Substitutions in an antibody Fv against a CSD domain-containing protein

The target is a CSD domain-containing protein, with the sequence: MATGVVKWWNSEKGYGFIQVDDGSPDIFVHFSGLQTGQNGLEENQKVEFVVSQGTRGAQAVEVRALD

The starting Fv, numbered sequentially along each of its VH and VL chains, is: VH: EVQLVQSGAEVKKPGESLKISCKGSGYTNTYYNIGWVRQMPGKGLEWMGLIHQYDGGTEYSPSFQGQVTISADKSITTAYLQWSSLKASDTAMYYCARIELTEEEYKISWGQGTLVTVSS VL: DIVMTQTPLSSPVTLGQPASISCRSSQSLRYKENVYFLSWLQQRPGQPPRLLIYEASNRKSGVPDRFSGSGAGTDFTLKISRVEAEDVGVYYCMQDFELNYTFGGGTKVEIK

All structures are computed, and each effect comes from comparing predicted interfaces rather than from measurement.

The first design combines VH Thr30Asp, Tyr32Val and Asp55Tyr. The original threonine and tyrosine only graze target Pro25 and Gly57 respectively, while the aspartate hydrogen-bonds to target Gln53. Predicted affinity stands below that of the starting design, which is retained. VH Tyr55 lies along target residues 51 to 53 and bonds to their backbone, but VH Tyr31 loses a hydrogen bond to target Pro25 and VH Tyr54 loses contact with target Ala58. The new ring may unsettle its neighbours, although no substitution is tested alone.

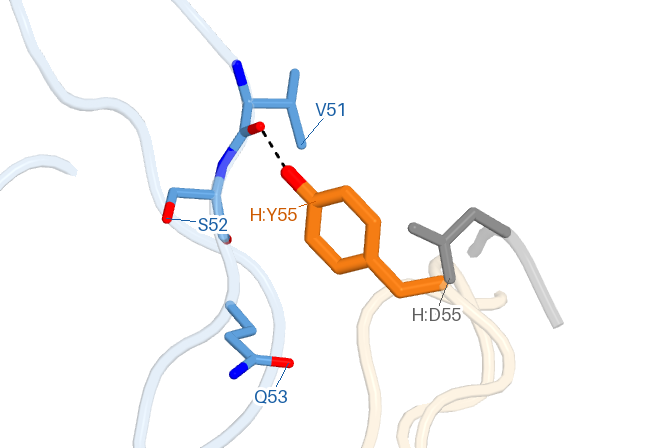
VH Asp55Tyr, with the old side chain in gray, the new one in orange and target Val51, Ser52 and Gln53 in blue. These views use one predicted model apiece and draw its polar contacts as dashes; some don't hold up in repeat predictions, and the text doesn't count them.

The second design makes VH Tyr31Ile. The tyrosine rests against target Pro25, Ile27 and Ala58, hydrogen-bonds to the backbone of the proline and pairs its own backbone with that of the alanine. Following this substitution, the target is expected to be bound less well than by the starting design. Isoleucine keeps the nonpolar contacts but neither hydrogen bond, and VH Asn33 and VH Leu101 also lose bonds to the target backbone. The aromatic ring probably helps seat the surrounding loops.

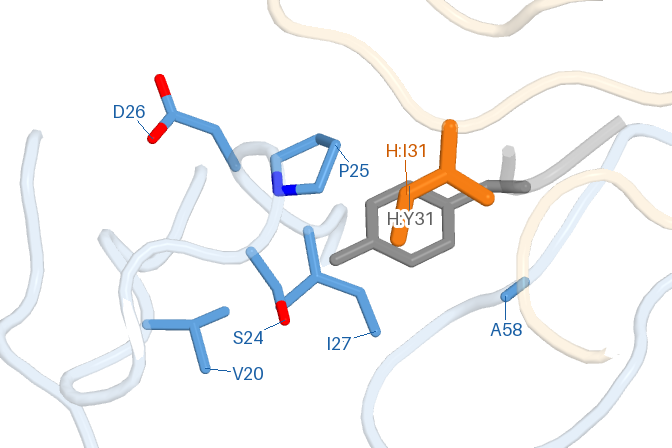
VH Tyr31Ile beside target Pro25, Ile27 and Ala58.

The third design makes VH Tyr106Leu in CDR-H3, where the tyrosine lies against target Arg56. With this substitution, predicted binding goes up, and this becomes the best design so far. Leucine touches the same arginine, so the contacts do not explain the gain. A smaller aliphatic side chain may simply fit better beside it.

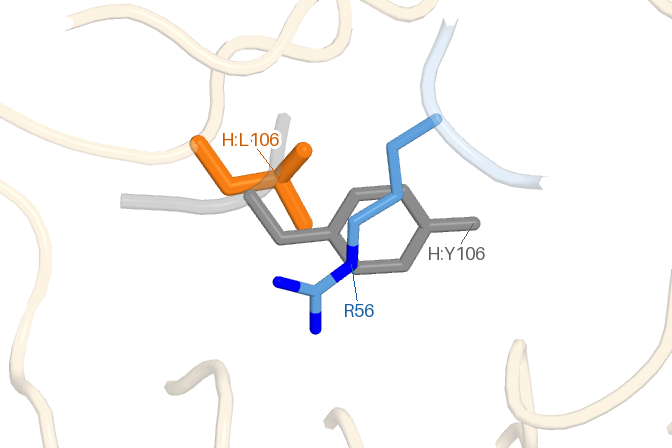
VH Tyr106Leu beside target Arg56.

The fourth design adds VH Tyr31Asn, VH Tyr54His and VL Tyr101Lys. These tyrosines respectively cover the target patch around Pro25, touch target Val51 and hydrogen-bond to the backbone of target Thr55. The modelled interface becomes much weaker, and the substitutions are dropped. The Fv cannot be placed reliably, so its new contacts are unknown. Exchanging three interface tyrosines for more polar residues plausibly removes too much contact surface.

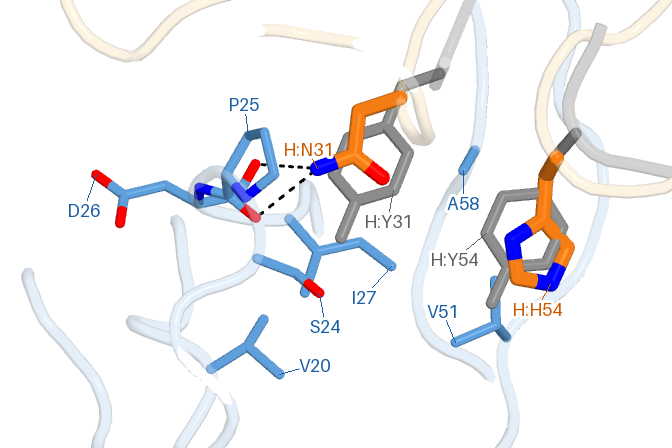
VH Tyr31Asn and Tyr54His with target Pro25, Ile27, Val51 and Ala58.

The fifth design combines VH Asn29Leu, Thr102Arg and Glu103Tyr. The asparagine contacts target Pro25 and the threonine brushes target Phe17. The glutamate sits among target Lys7, Trp8 and Phe17, forming a salt bridge with the first and a hydrogen bond with the second. Predicted affinity stands far below that of the best design so far, which is kept. No dependable binding arrangement emerges. Removing an acid and adding a base near target Lys7 may be electrostatically unfavorable.

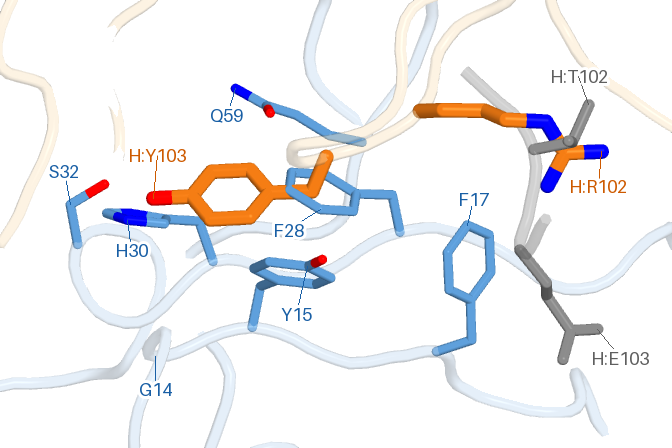
VH Glu103Tyr and Thr102Arg, superimposed on the earlier pose, with target Tyr15, Phe17, Phe28 and His30.

The sixth design makes VL Lys32Ser, Asn58Asp and Phe97Leu. The lysine lies against target Lys13, Gly14 and His30, the asparagine has no persistent partner, and the phenylalanine skims target Thr55. The target is expected to be bound better, and all three substitutions are carried forward. VL Ser32 hydrogen-bonds to the backbone of target Lys13, while VL Asp58 forms a salt bridge with its side chain. A less positive surface probably suits this lysine, though the credit cannot be divided.

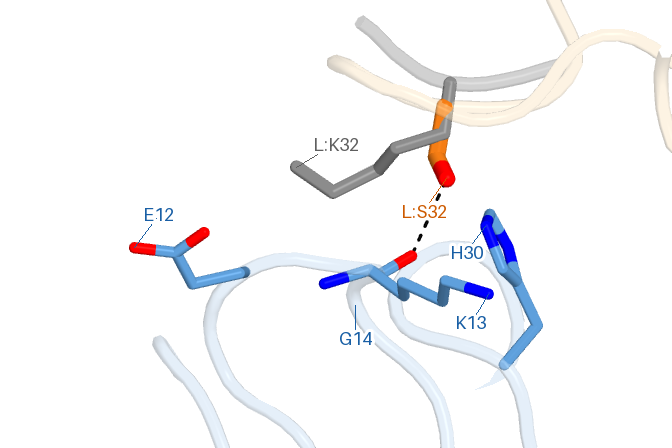
VL Lys32Ser beside target Glu12, Lys13, Gly14 and His30.

The seventh design makes VH Glu103Arg, reversing the charge of the CDR-H3 residue that pairs with target Lys7 and Trp8. Computed binding goes down, and the glutamate stays. Arginine still reaches target Trp8 and Phe17 but forms neither the salt bridge nor the hydrogen bond. Those interactions apparently outweigh any repulsion between the glutamate and nearby target Asp26.

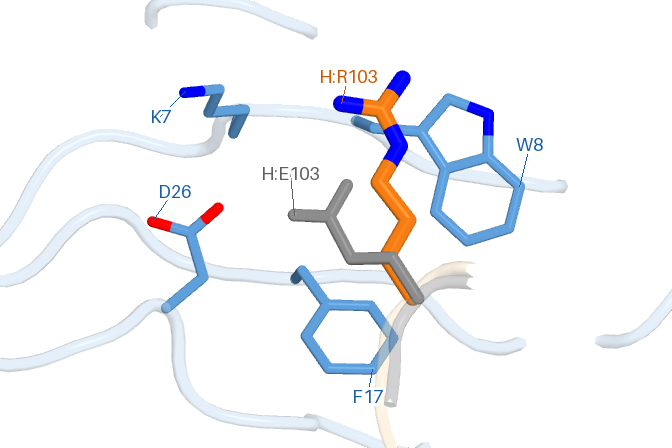
VH Glu103Arg among target Lys7, Trp8, Phe17 and Asp26.

The eighth design combines VH Tyr32Arg, VL Tyr31Thr and VL Asp96Asn. The VH tyrosine grazes target Gly57 and the VL tyrosine leans on target His30. The aspartate forms a salt bridge with target Arg56 and bonds through its backbone to target Thr55. Under these substitutions the predicted interface becomes much weaker, and none is kept. The complex is too uncertain for contacts to be assigned, but losing an acid while adding a base may make the Fv less receptive to target Arg56.

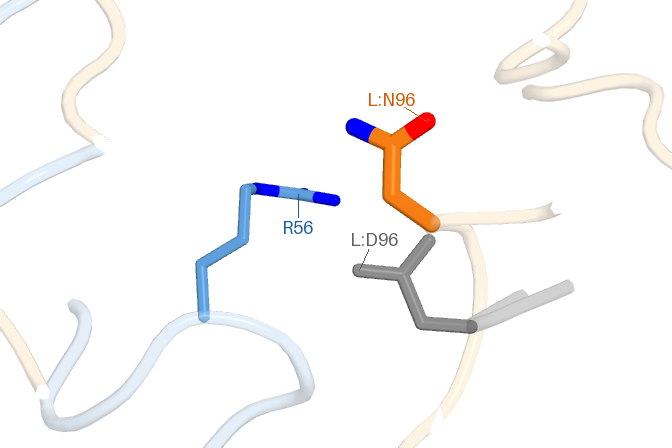
VL Asp96Asn beside target Arg56.

The ninth design makes VH Tyr31Asp, VH Asn33His and VL Ser32Met. The tyrosine covers target Pro25, Ile27 and Ala58, the asparagine bonds to the backbone of target Gly54 and Thr55, and the serine bonds to that of target Lys13. Predicted affinity stands far below that of the best design so far, and the set is discarded. The Fv shifts on the target, leaving VH Asp31 next to target Asp26 and VH His33 without a lasting contact, while VL Met32 touches target Lys13, Gly14 and His30. Repulsion between the aspartates and the lost hydrogen bonds are both likely contributors.

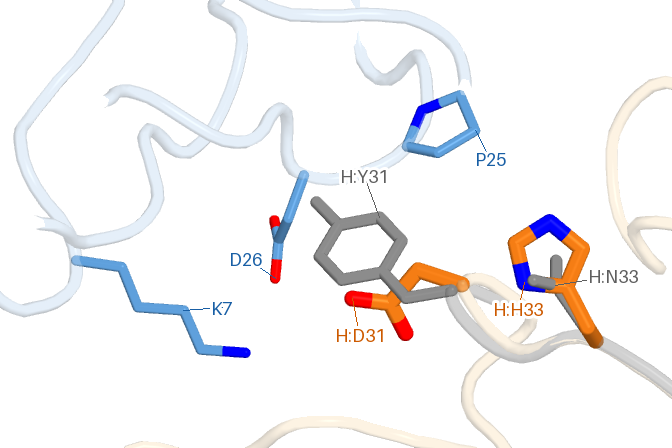
VH Tyr31Asp and Asn33His with target Lys7, Pro25 and Asp26, the earlier binder superimposed on the new pose.

The tenth design combines VH Tyr31Val, VH Thr102Trp and VL Asp96Tyr. These replace the ring over target Pro25, a marginal contact with target Phe17 and a salt bridge to target Arg56. The target is expected to be bound far less well, so the best design so far is unchanged. The prediction settles on no trustworthy orientation, perhaps because two separate anchoring points are disturbed together.

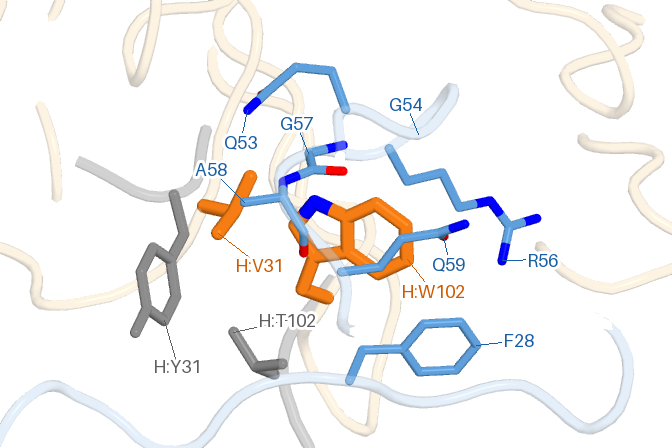
VH Tyr31Val and Thr102Trp, superimposed on the earlier pose, with target Phe28, Gln53, Arg56 and Ala58.

The eleventh design makes VL Tyr101Trp in CDR-L3, where the tyrosine hydrogen-bonds to the backbone of target Thr55. Predicted binding goes down, and the tyrosine is retained. Tryptophan makes only glancing contact with that threonine. The larger indole has no hydroxyl and presumably cannot bring its own donor into position.

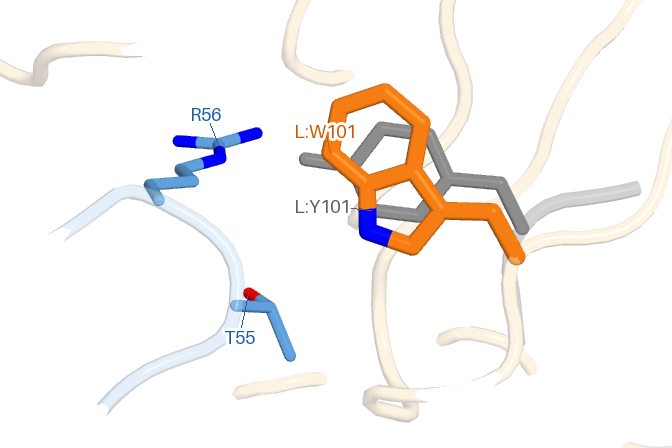
VL Tyr101Trp beside target Thr55 and Arg56.

The twelfth design makes VL Glu55Ile, Asp58Ala and Tyr101Phe. Both CDR-L2 acids pair with target Lys13, the glutamate also pairs with target Arg56, and the tyrosine bonds to target Thr55. The modelled interface becomes much weaker, and the substitutions are set aside. Neither VL Ile55 nor VL Ala58 engages the target consistently, and VL Phe101 touches target Thr55 without a hydrogen bond. The combined loss suggests that this basic, polar surface needs more than nonpolar contact.

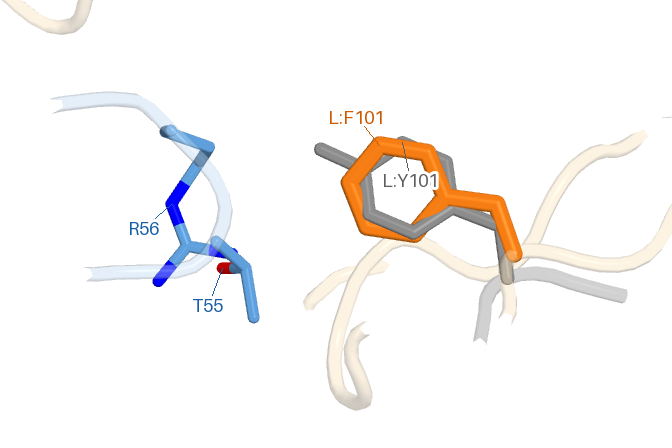
VL Tyr101Phe beside target Thr55 and Arg56.

The thirteenth design makes VL Tyr31Ser in CDR-L1, where the ring leans on target His30. Predicted affinity stands about level with that of the best design so far, which keeps its tyrosine. The serine bonds to the histidine through its backbone and VL Glu55 gains a hydrogen bond to target Tyr15, while VL Ser32 no longer rests against target His30. These changes may roughly cancel.

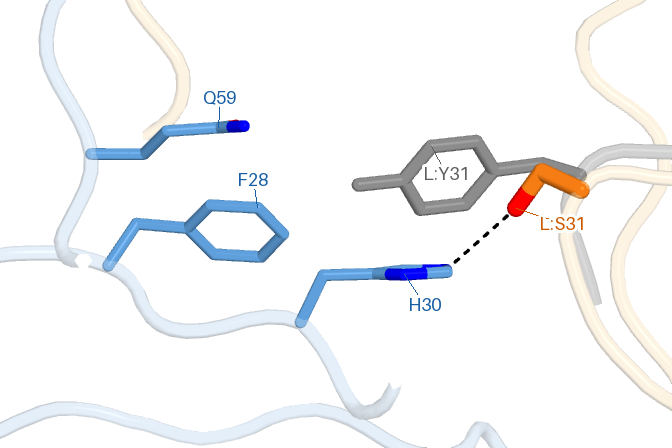
VL Tyr31Ser with target Phe28, His30 and Gln59.

The fourteenth design combines VH His52Phe, VH Glu100Gln and VL Phe37Leu. The histidine, in CDR-H2, contacts target Gln53. The VL phenylalanine lies against target Arg56, which the glutamate only brushes. The target is expected to be bound better, making this the best design so far. VH Phe52 spreads across target Ser52, Gln53 and Ala58, while the other two positions keep their contacts. Hydrogen bonds appear elsewhere to target Glu12, His30 and Gln53, although VH Tyr31 loses its bond to target Pro25. Broader contact by the phenyl ring may help, but its effect is not isolated.

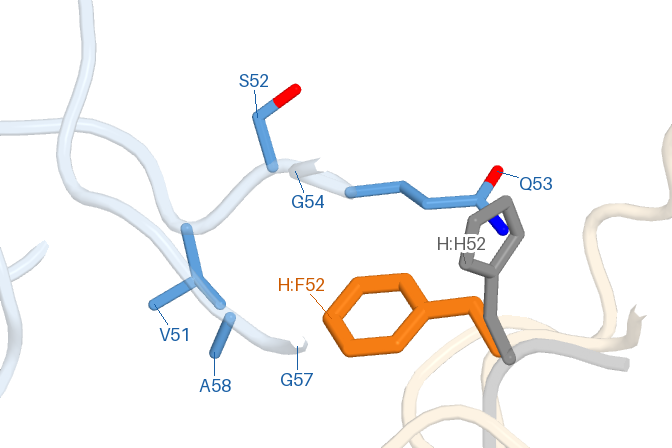
VH His52Phe beside target Ser52, Gln53 and Ala58.

The fifteenth design makes VH Leu101Val, VH Leu106Tyr and VL Tyr54Arg. Both leucines flank target Arg56, the first also pairing with its backbone and touching target Phe28. The VL tyrosine, a framework residue, just reaches the same arginine. Computed binding goes down sharply, and nothing is carried forward. The VH positions keep their contacts, but VL Arg54 finds no stable partner, and VL Leu37 and VL Glu55 no longer fit closely around target Arg56. Undoing the favorable leucine at VH 106 probably contributes, as may the added positive charge.

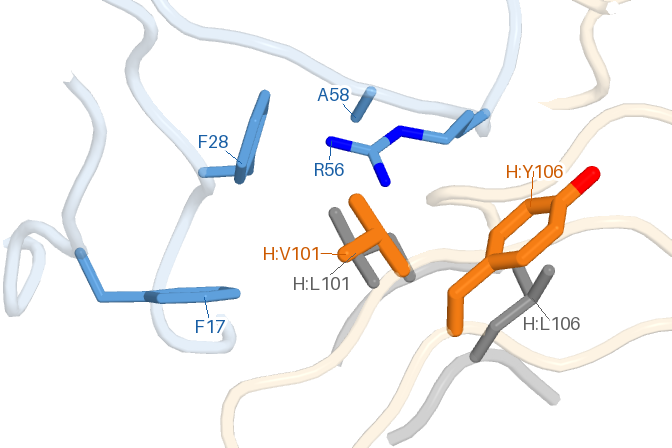
VH Leu101Val and Leu106Tyr with target Phe17, Phe28, Arg56 and Ala58.

The sixteenth design combines VH Phe52His, VH Leu101Gln and VL Lys60Phe. The phenylalanine covers target Ser52, Gln53 and Ala58, the leucine contacts target Phe28 and Arg56, and the lysine has no regular partner. The predicted interface becomes neither appreciably stronger nor weaker, and the design is not adopted. VH His52 touches only target Gln53, whereas VH Gln101 keeps the leucine's contacts and adds a hydrogen bond to target Arg56. VL Phe60 remains uninvolved. A gain at one VH position may offset a loss at the other.

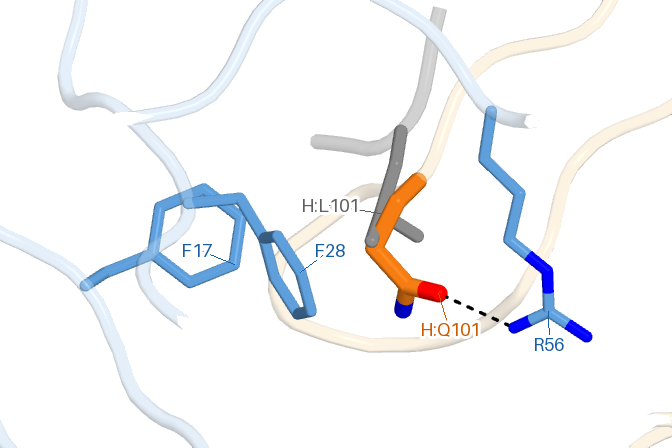
VH Leu101Gln with target Phe17, Phe28 and Arg56.

The best design overall is the fourteenth, with a confidently modelled interface and far better predicted binding than the starting design. It carries VH His52Phe, Glu100Gln and Tyr106Leu, together with VL Lys32Ser, Phe37Leu, Asn58Asp and Phe97Leu.

Its sequence is: VH: EVQLVQSGAEVKKPGESLKISCKGSGYTNTYYNIGWVRQMPGKGLEWMGLIFQYDGGTEYSPSFQGQVTISADKSITTAYLQWSSLKASDTAMYYCARIQLTEEELKISWGQGTLVTVSS VL: DIVMTQTPLSSPVTLGQPASISCRSSQSLRYSENVYLLSWLQQRPGQPPRLLIYEASDRKSGVPDRFSGSGAGTDFTLKISRVEAEDVGVYYCMQDLELNYTFGGGTKVEIK

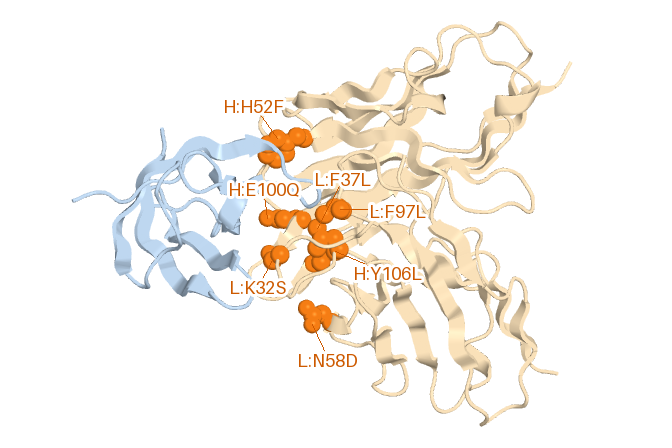
The final complex, with the target in pale blue, the binder in pale orange and the side chains that differ from the start as orange spheres.

The predictions favor a binder that surrounds target Arg56 with aliphatic and acidic side chains: VH Ile99, Leu101 and Leu106, and VL Leu37, Glu55 and Asp96. Single substitutions support leucine over tyrosine at VH 106, tyrosine at VH 31 over the target's Pro25, Ile27 and Ala58 patch, glutamate at VH 103 beside target Lys7 and Trp8, and tyrosine at VL 101 to reach the backbone of target Thr55. Grouped substitutions suggest, less firmly, phenylalanine at VH 52, a hydrogen-bonding asparagine at VH 33, and a small polar residue at VL 32 with acids nearby to face target Lys13. The ring at VL 31 appears dispensable. The changes to avoid, on these predictions, are removing acids or adding positive charge near the target's basic residues, shrinking VH Tyr31, and giving up several hydrogen bonds to the target backbone between Gly54 and Ala58.